Q: The target is programmed cell death protein 6 from Eucestoda, with this sequence: MAGSTDHLWQIFRRIDKDGNGRLSDTEIQQALSNGTWAPFSILTVKEMIDLFSKSRSDYLNFQEFTSLWNFVQNWQNFFSACDTDNSGYIDFNELKKALTSSGYRLSDSILHFMMFKFDRQKNNVIYFDDFIRLCVMLQKLTREFRTLDTDLDGWITVGYEAFLYHMFLCFS

The starting binder is a nanobody, numbered sequentially along its chain: QLQLVESGGGLVQAGGSLRLSCTASGSVAVMGWFRQGPGKEREFVAYIEVLSGDTYYADSVKGRFTISRDNAKNTLYLQMNSLKSEDTAVYYCAAKLAVNARTPVWGKGTRVTVSS

Backbone model:
Amino acid sequence: MAGSTDHLWQIFRRIDKDGNGRLSDTEIQQALSNGTWAPFSILTVKEMIDLFSKSRSDYLNFQEFTSLWNFVQNWQNFFSACDTDNSGYIDFNELKKALTSSGYRLSDSILHFMMFKFDRQKNNVIYFDDFIRLCVMLQKLTREFRTLDTDLDGWITVGYEAFLYHMFLCFS
Amino acid sequence: QLQLVESGGGLVQAGGSLRLSCTASGSVAVMGWFRQGPGKEREFVAYIEVLSGDTYYADSVKGRFTISRDNAKNTLYLQMNSLKSEDTAVYYCAAKLAVNARTPVWGKGTRVTVSS
């Protein structure tokens, strides 16, 4: 699934210029750009940090970095399986396939909306950077929904202020 | 279609520990544990999102129970420590085939009895 812990530790240690046991957003961006994936925008990196930082800081320790790396690798696998022509981007049908194979059985309506929101270049495709951003948001939203879905029946009842609180946790 | 097989229940003294297992026959997106005590409604204990690894616990078990999963064996575990008489129940494994599925599939349950 992920690279070996020794490999990730070597990357972490090499990039941690201050030797303080944690990586900043620019250091994480650099670590992800070492030929493993297409470059990520700093905004995507910041969103990933927000998802994986347990302390809610702008930095990740090694364990959190490992979780982020495995997240990107896992979604790269789904993306690559769907991008059969190796174009570096996916269309609606490929997005539907990637999310379905990962365990999300969503209607075409919400999938079209996702395309609309994450198609930054307005050309009816999503590049890998935007796909990761979508997956980060989907995981954040699912986490908040699960916090409230304590009987696991797929339905929640929330008051307006509780709704705002949980949504603001996803949008920072 | 999807089948869930629990094991590991039994009799244990208060303060003791027990580990429950649940093996799923196919791919699942969410797995968890619920329990039903004598004369009570079935209640949430813990669950895990398979994709993200995120875990969730009922307040009554936080710090005492740990949910985990062996993805290679498609097996869910519940490590129950510092057991109390109030933990006496039939424990049911539950799973969803998709993140957004409405109704979980239920196992048959395994009985845990905590004696004083």

A: All structures and binding outcomes here are computational predictions, with no assay behind them.

Q: What does Ala98→Ser + Arg102→Glu do in the binder's CDR3 loop?

A: Computed binding goes up, and both changes are kept. Ser98 rests against target Arg105 and Glu102 against target Trp155, as their predecessors do, while binder Asn100 gains packing with Arg105. A less positive loop may suit this arginine-bearing surface, but neither change can be credited alone.

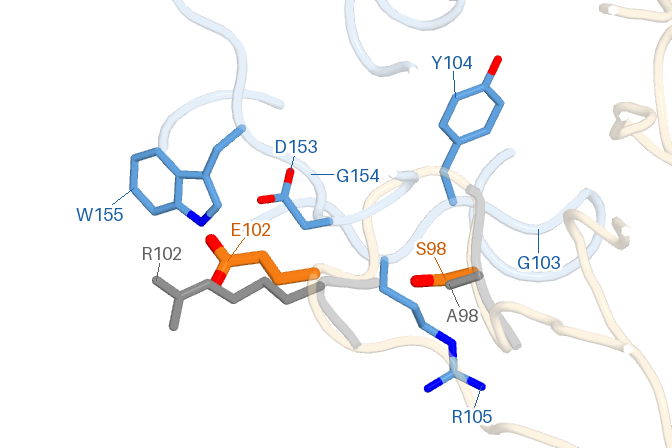
Ala98→Ser + Arg102→Glu near target Arg105 and Trp155, with old side chains gray, new ones orange and target residues blue. In every panel, a dashed line is a polar contact in that particular model; the text follows the consensus of the predictions, so the two can differ.

Q: How about Glu49→Arg + Leu51→Gln + Asn100→Tyr?

A: Computed binding goes down sharply against the best design so far, and no reliable pose emerges. Beforehand, Glu49 forms a salt bridge with target Arg146, Leu51 touches target Trp75 and Ser102, and Asn100 hydrogen-bonds to the backbone of target Arg105. An arginine facing Arg146 plausibly repels it, though the other changes may contribute.

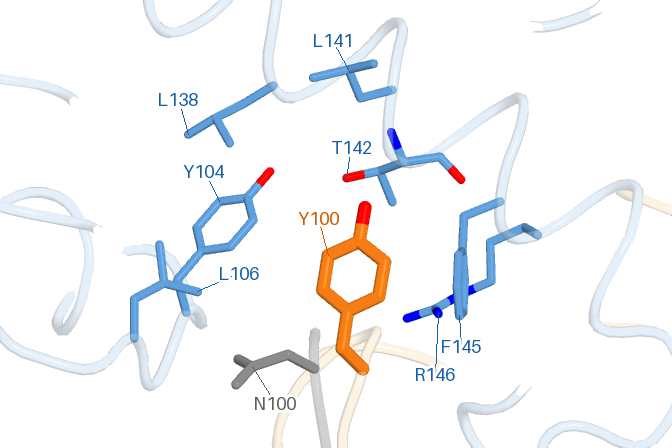
Asn100→Tyr, laid onto the earlier design's pose, near target Tyr104, Leu106 and Phe145.

Q: And Pro104→Lys by itself?

A: It sends computed binding up and is carried forward. Proline, late in CDR3, only grazes target Leu152, whereas lysine hydrogen-bonds to the backbone of target Asp151 and Leu152. Its reach and ability to donate hydrogen bonds apparently outweigh contacts lost at binder Tyr47, Tyr56 and Lys96.

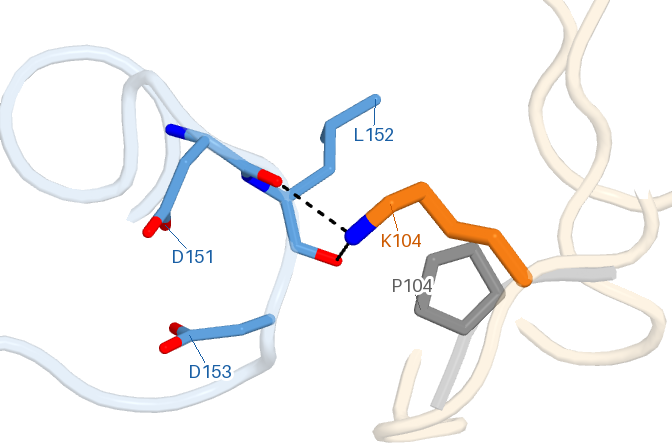
Pro104→Lys beside target Asp151, Leu152 and Asp153.

Q: What follows from Leu51→Tyr + Lys104→Glu?

A: Computed binding goes far down. In CDR2, Tyr51 touches target Ser102 and Gly103 but loses leucine's contacts with the aromatic Trp75 and Tyr104. Binder Glu104 lacks lysine's hydrogen bonds and brings negative charge near target Asp151 and Asp153. Either change could be costly.

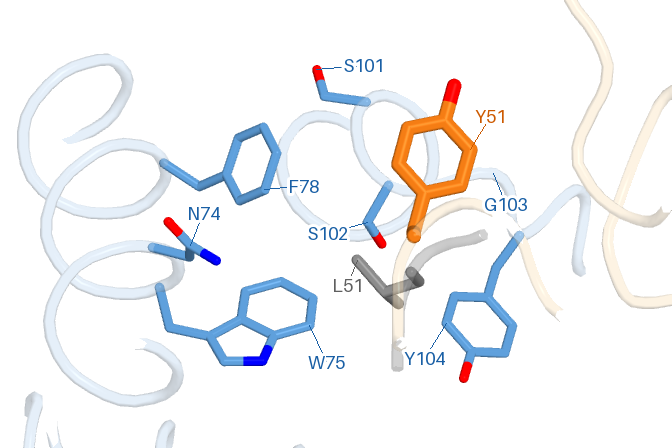
Leu51→Tyr near target Trp75, Ser102, Gly103 and Tyr104.

Q: How does the trial of Asp54→Asn + Asn100→Asp + Lys104→Arg turn out?

A: Computed binding drops steeply, leaving no dependable pose. Asn54 lacks the charge behind Asp54's salt bridge to target Arg143, and the other changes replace residues that hydrogen-bond to the target's backbone. The cause cannot be narrowed further.

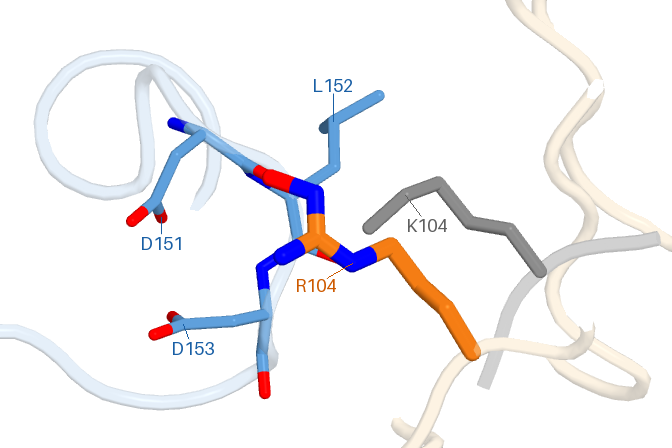
Lys104→Arg with target Asp151, Leu152 and Asp153.

Q: What about Tyr47→Phe + Lys104→His?

A: Computed binding stays about level, so neither is kept. Phe47, at the edge of CDR2, still lies against target Arg146 and Leu152 but has no hydroxyl to bond to the Arg146 backbone. His104 trades hydrogen bonds for packing with Leu152, and binder Val30, Phe34 and Phe44 lose contacts. The contacts do not explain why these losses cost so little.

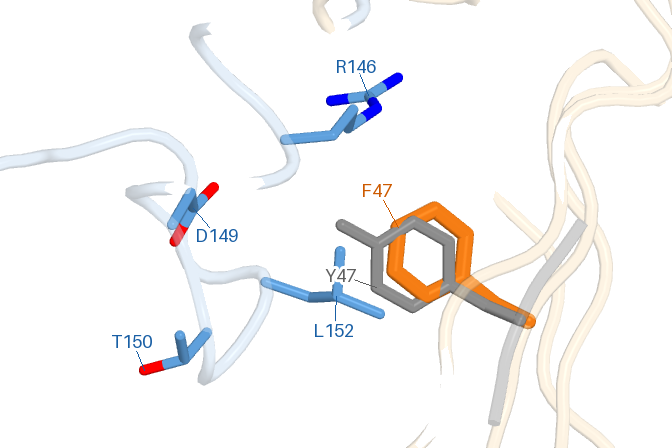
Tyr47→Phe near target Arg146, Asp149 and Leu152.

Q: What is the effect of Asp54→Gln + Lys96→Ile?

A: There is little change in computed binding, and the best design so far stands. Gln54 touches target Arg143 without a salt bridge. Ile96 stays against target Leu152 while removing a positive charge near target Arg146, and binder Tyr56 and Lys104 gain packing. Gains and losses may cancel.

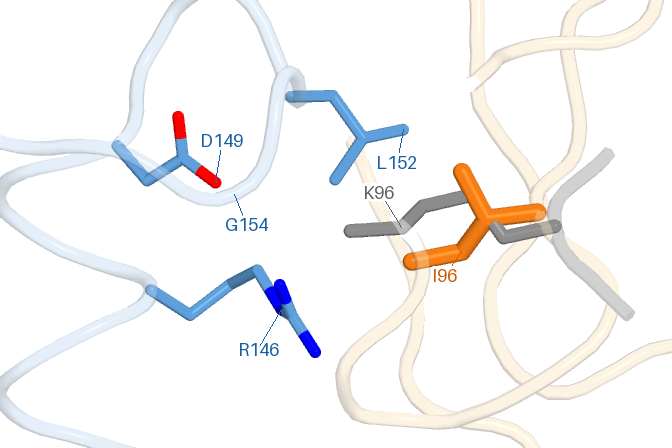
Lys96→Ile near target Arg146, Asp149 and Leu152.

Q: And Ser98→Asn + Glu102→Pro?

A: This pair takes computed binding a long way down. Asn98 still meets target Arg105, but Pro102 only brushes target Asp153, giving up the packing and hydrogen bond that Glu102 has with target Trp155 in the best design so far. That loss is a likely cause, and proline may also distort the loop.

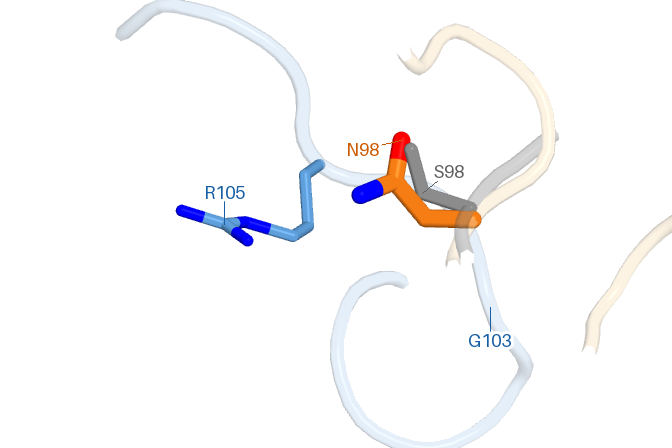
Ser98→Asn beside target Gly103 and Arg105.

Q: What does Ala29→Gly do in CDR1?

A: Computed binding goes down. Alanine lightly touches target Gly103, and glycine makes no lasting contact. With so little contact at stake, added loop flexibility may be part of the cost.

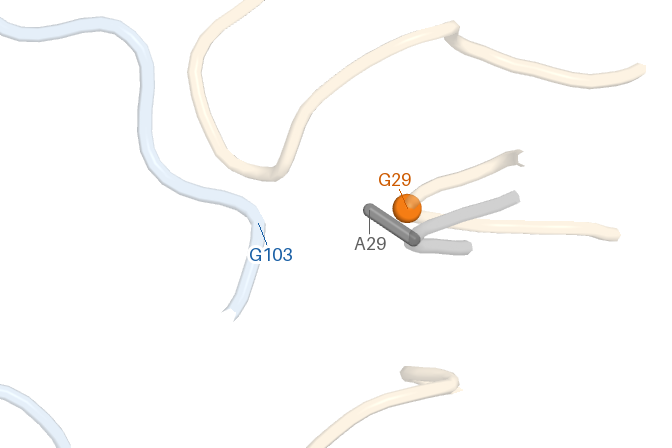
Ala29→Gly near target Gly103.

Q: How does Asp54→Ser + Val99→Asn fare?

A: Computed binding falls heavily, with no trustworthy pose. Val99 normally nestles against target Gly103 and Tyr104, its backbone hydrogen-bonding to Gly103 and Arg146. Polar asparagine may fit that spot poorly. The salt bridge at binder position 54 is also removed, though its loss is tolerated in the trial with Gln54, which casts more suspicion on Asn99.

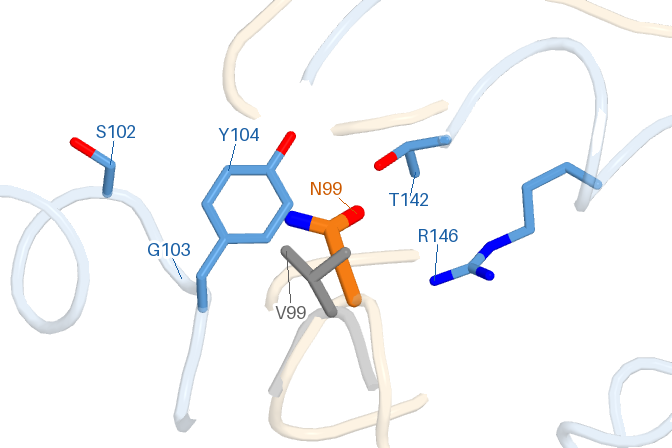
Val99→Asn among target Gly103, Tyr104 and Arg146.

Q: What happens with Ser98→Asp + Asn100→Met?

A: Computed binding goes down. Asp98 adds a salt bridge to target Arg105, and Met100 spreads over target Tyr104, Arg105 and Leu106, but Asn100's hydrogen bond to the Arg105 backbone disappears. That bond may be worth more than the additions, since exposed salt bridges often contribute little.

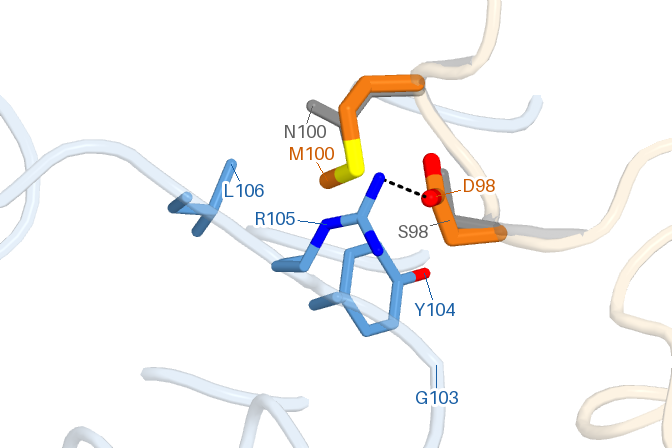
Ser98→Asp + Asn100→Met along target Tyr104, Arg105 and Leu106.

Q: And Thr103→Asp alone?

A: Computed binding is essentially unchanged, and the change is not adopted in this trial. Neither side chain at this CDR3 position keeps in contact with the target.

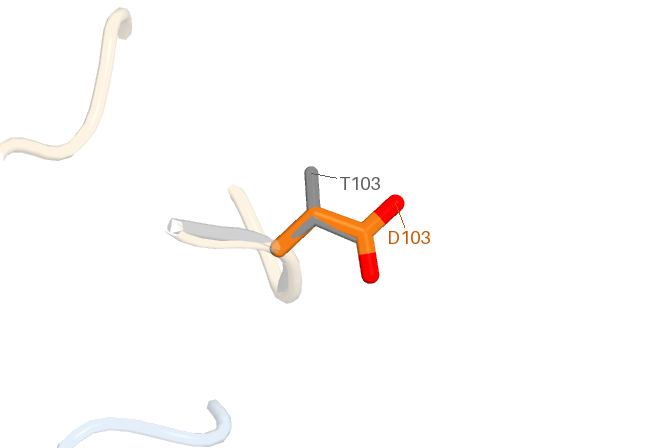
Thr103→Asp, with no target residue close enough to draw.

Q: What about Val30→Gly + Glu49→Asp + Thr103→Asp?

A: Computed binding goes up, making this the best design so far. Gly30 gives up valine's contact with target Leu152, the shorter Asp49 retains the salt bridge to target Arg146, and Asp103 has no stable contact. Binder Phe44 shifts from target Thr150 to Leu152, and binder Lys96 regains a hydrogen bond to the Leu152 backbone, while binder Tyr47 loses its bond to Arg146. Smaller side chains may let the interface settle differently. Asp103 is neutral alone, which hints at the other two without separating them.

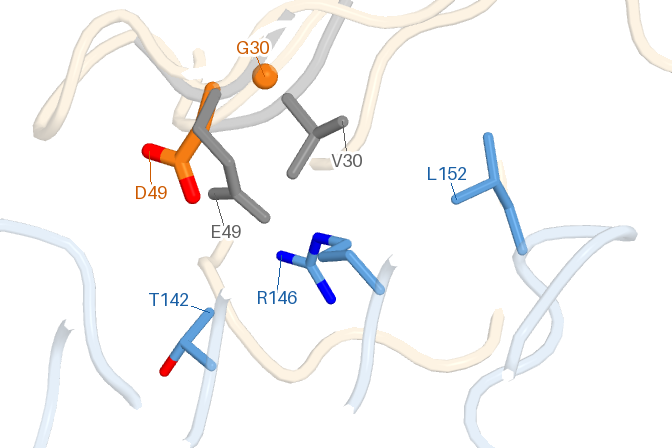
Val30→Gly + Glu49→Asp near target Thr142, Arg146 and Leu152.

Q: On that design, what does Asn100→Thr do?

A: It brings computed binding down. Threonine preserves the hydrogen bond to the backbone of target Arg105 but not the packing against it, and binder Leu51 and Lys96 also lose packing. The bond alone seems insufficient, and asparagine's shape probably matters too.

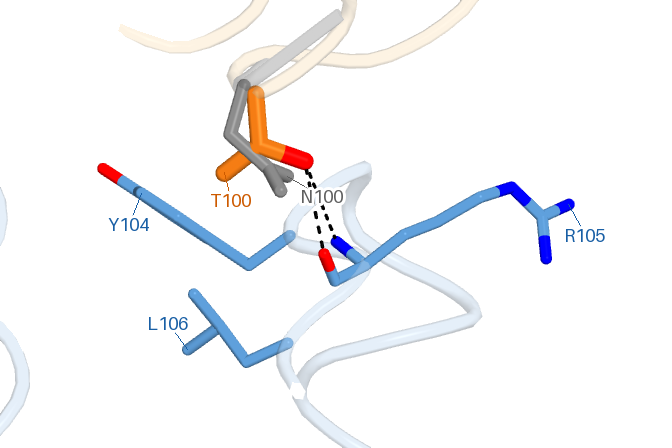
Asn100→Thr beside target Tyr104, Arg105 and Leu106.

Q: How about Ser98→Tyr + Glu102→Ser?

A: Computed binding goes down greatly, and the binder cannot be placed with confidence. Tyrosine may be too bulky for serine's place against target Arg105, while serine may be too short to reproduce glutamate's contacts with target Trp155.

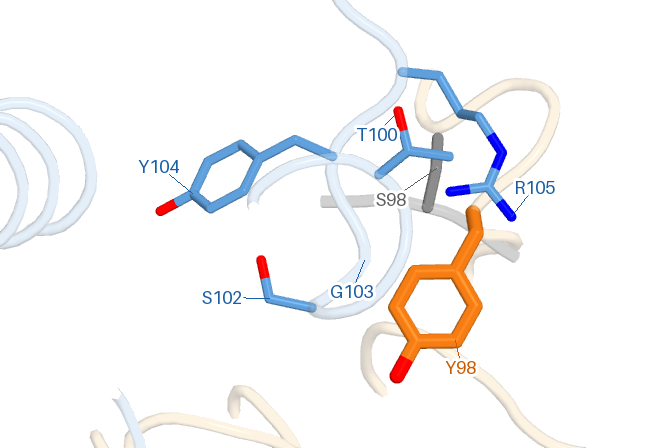
Ser98→Tyr, laid onto the earlier design's pose, near target Gly103, Tyr104 and Arg105.

Q: What comes of Asp49→Phe + Tyr56→Asn?

A: The result is a large drop in computed binding. Phe49 lies against target Arg146 but cannot form a salt bridge. Asn56 also touches Arg146 but loses tyrosine's contact with target Arg143. As in the trial with Arg49, removing the acid is a plausible cause, though again not an isolated one.

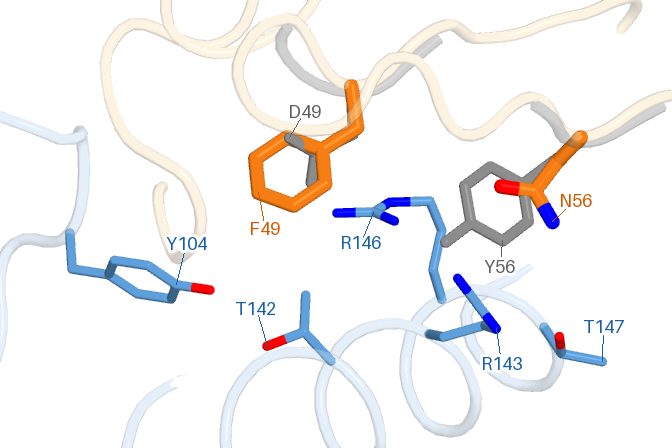
Asp49→Phe + Tyr56→Asn near target Arg143 and Arg146.

Q: And Ala29→Thr + Val99→Phe + Lys104→Phe?

A: Computed binding goes down sharply. Thr29 settles against target Gly103, and Phe99 retains valine's contacts. Phe104 touches target Leu152 without lysine's hydrogen bonds, and binder Phe34 and Leu51 lose packing. Those bonds are lost at little cost in the trial with His104, so the added bulk may share the blame.

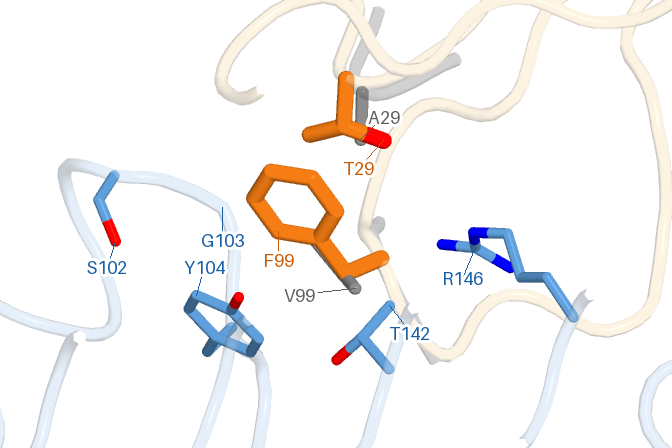
Ala29→Thr + Val99→Phe near target Gly103, Tyr104 and Arg146.

Q: Which design is best overall?

A: It carries Val30→Gly + Glu49→Asp + Ala98→Ser + Arg102→Glu + Thr103→Asp + Pro104→Lys. Its computed binding is far above the start's, and its interface is confidently predicted. Its sequence is: QLQLVESGGGLVQAGGSLRLSCTASGSVAGMGWFRQGPGKEREFVAYIDVLSGDTYYADSVKGRFTISRDNAKNTLYLQMNSLKSEDTAVYYCAAKLSVNAEDKVWGKGTRVTVSS

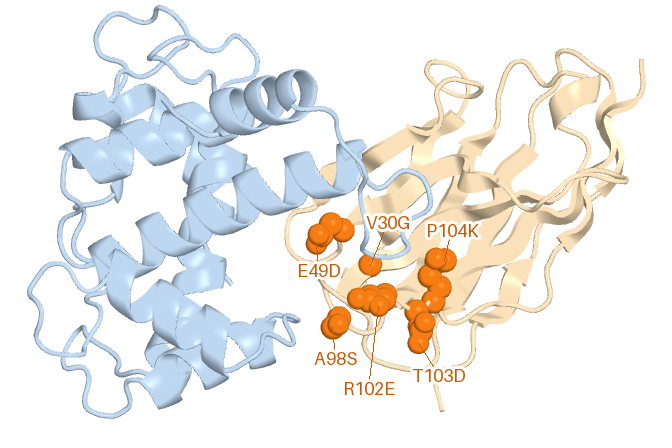
The whole final complex, with the target pale blue, the binder pale orange and side chains that differ from the start as orange spheres.

Q: What does this target want from a binder?

A: The predictions favor an acid at binder position 49 facing target Arg146, with Tyr56 against target Arg143 and Arg146. Binder Asp54 pairs with Arg143, though that bridge seems more dispensable. Moderately sized hydrophobic residues, Leu51 and Val99, suit the patch around target Trp75, Gly103 and Tyr104, while binder Phe34, Phe44, Tyr47 and Lys96 gather around target Leu152.

In CDR3, they favor a small Ser98 and a hydrogen-bonding Asn100 at target Arg105, Glu102 at target Trp155, and Lys104 reaching the backbone of target Asp151 and Leu152. Single changes argue against glycine at binder position 29 and threonine at 100. Combined changes warn, less directly, against losing the acid at 49, bulky rings at 51, 98 or 99, a polar residue at 99, proline or serine at 102, and negative charge at 104.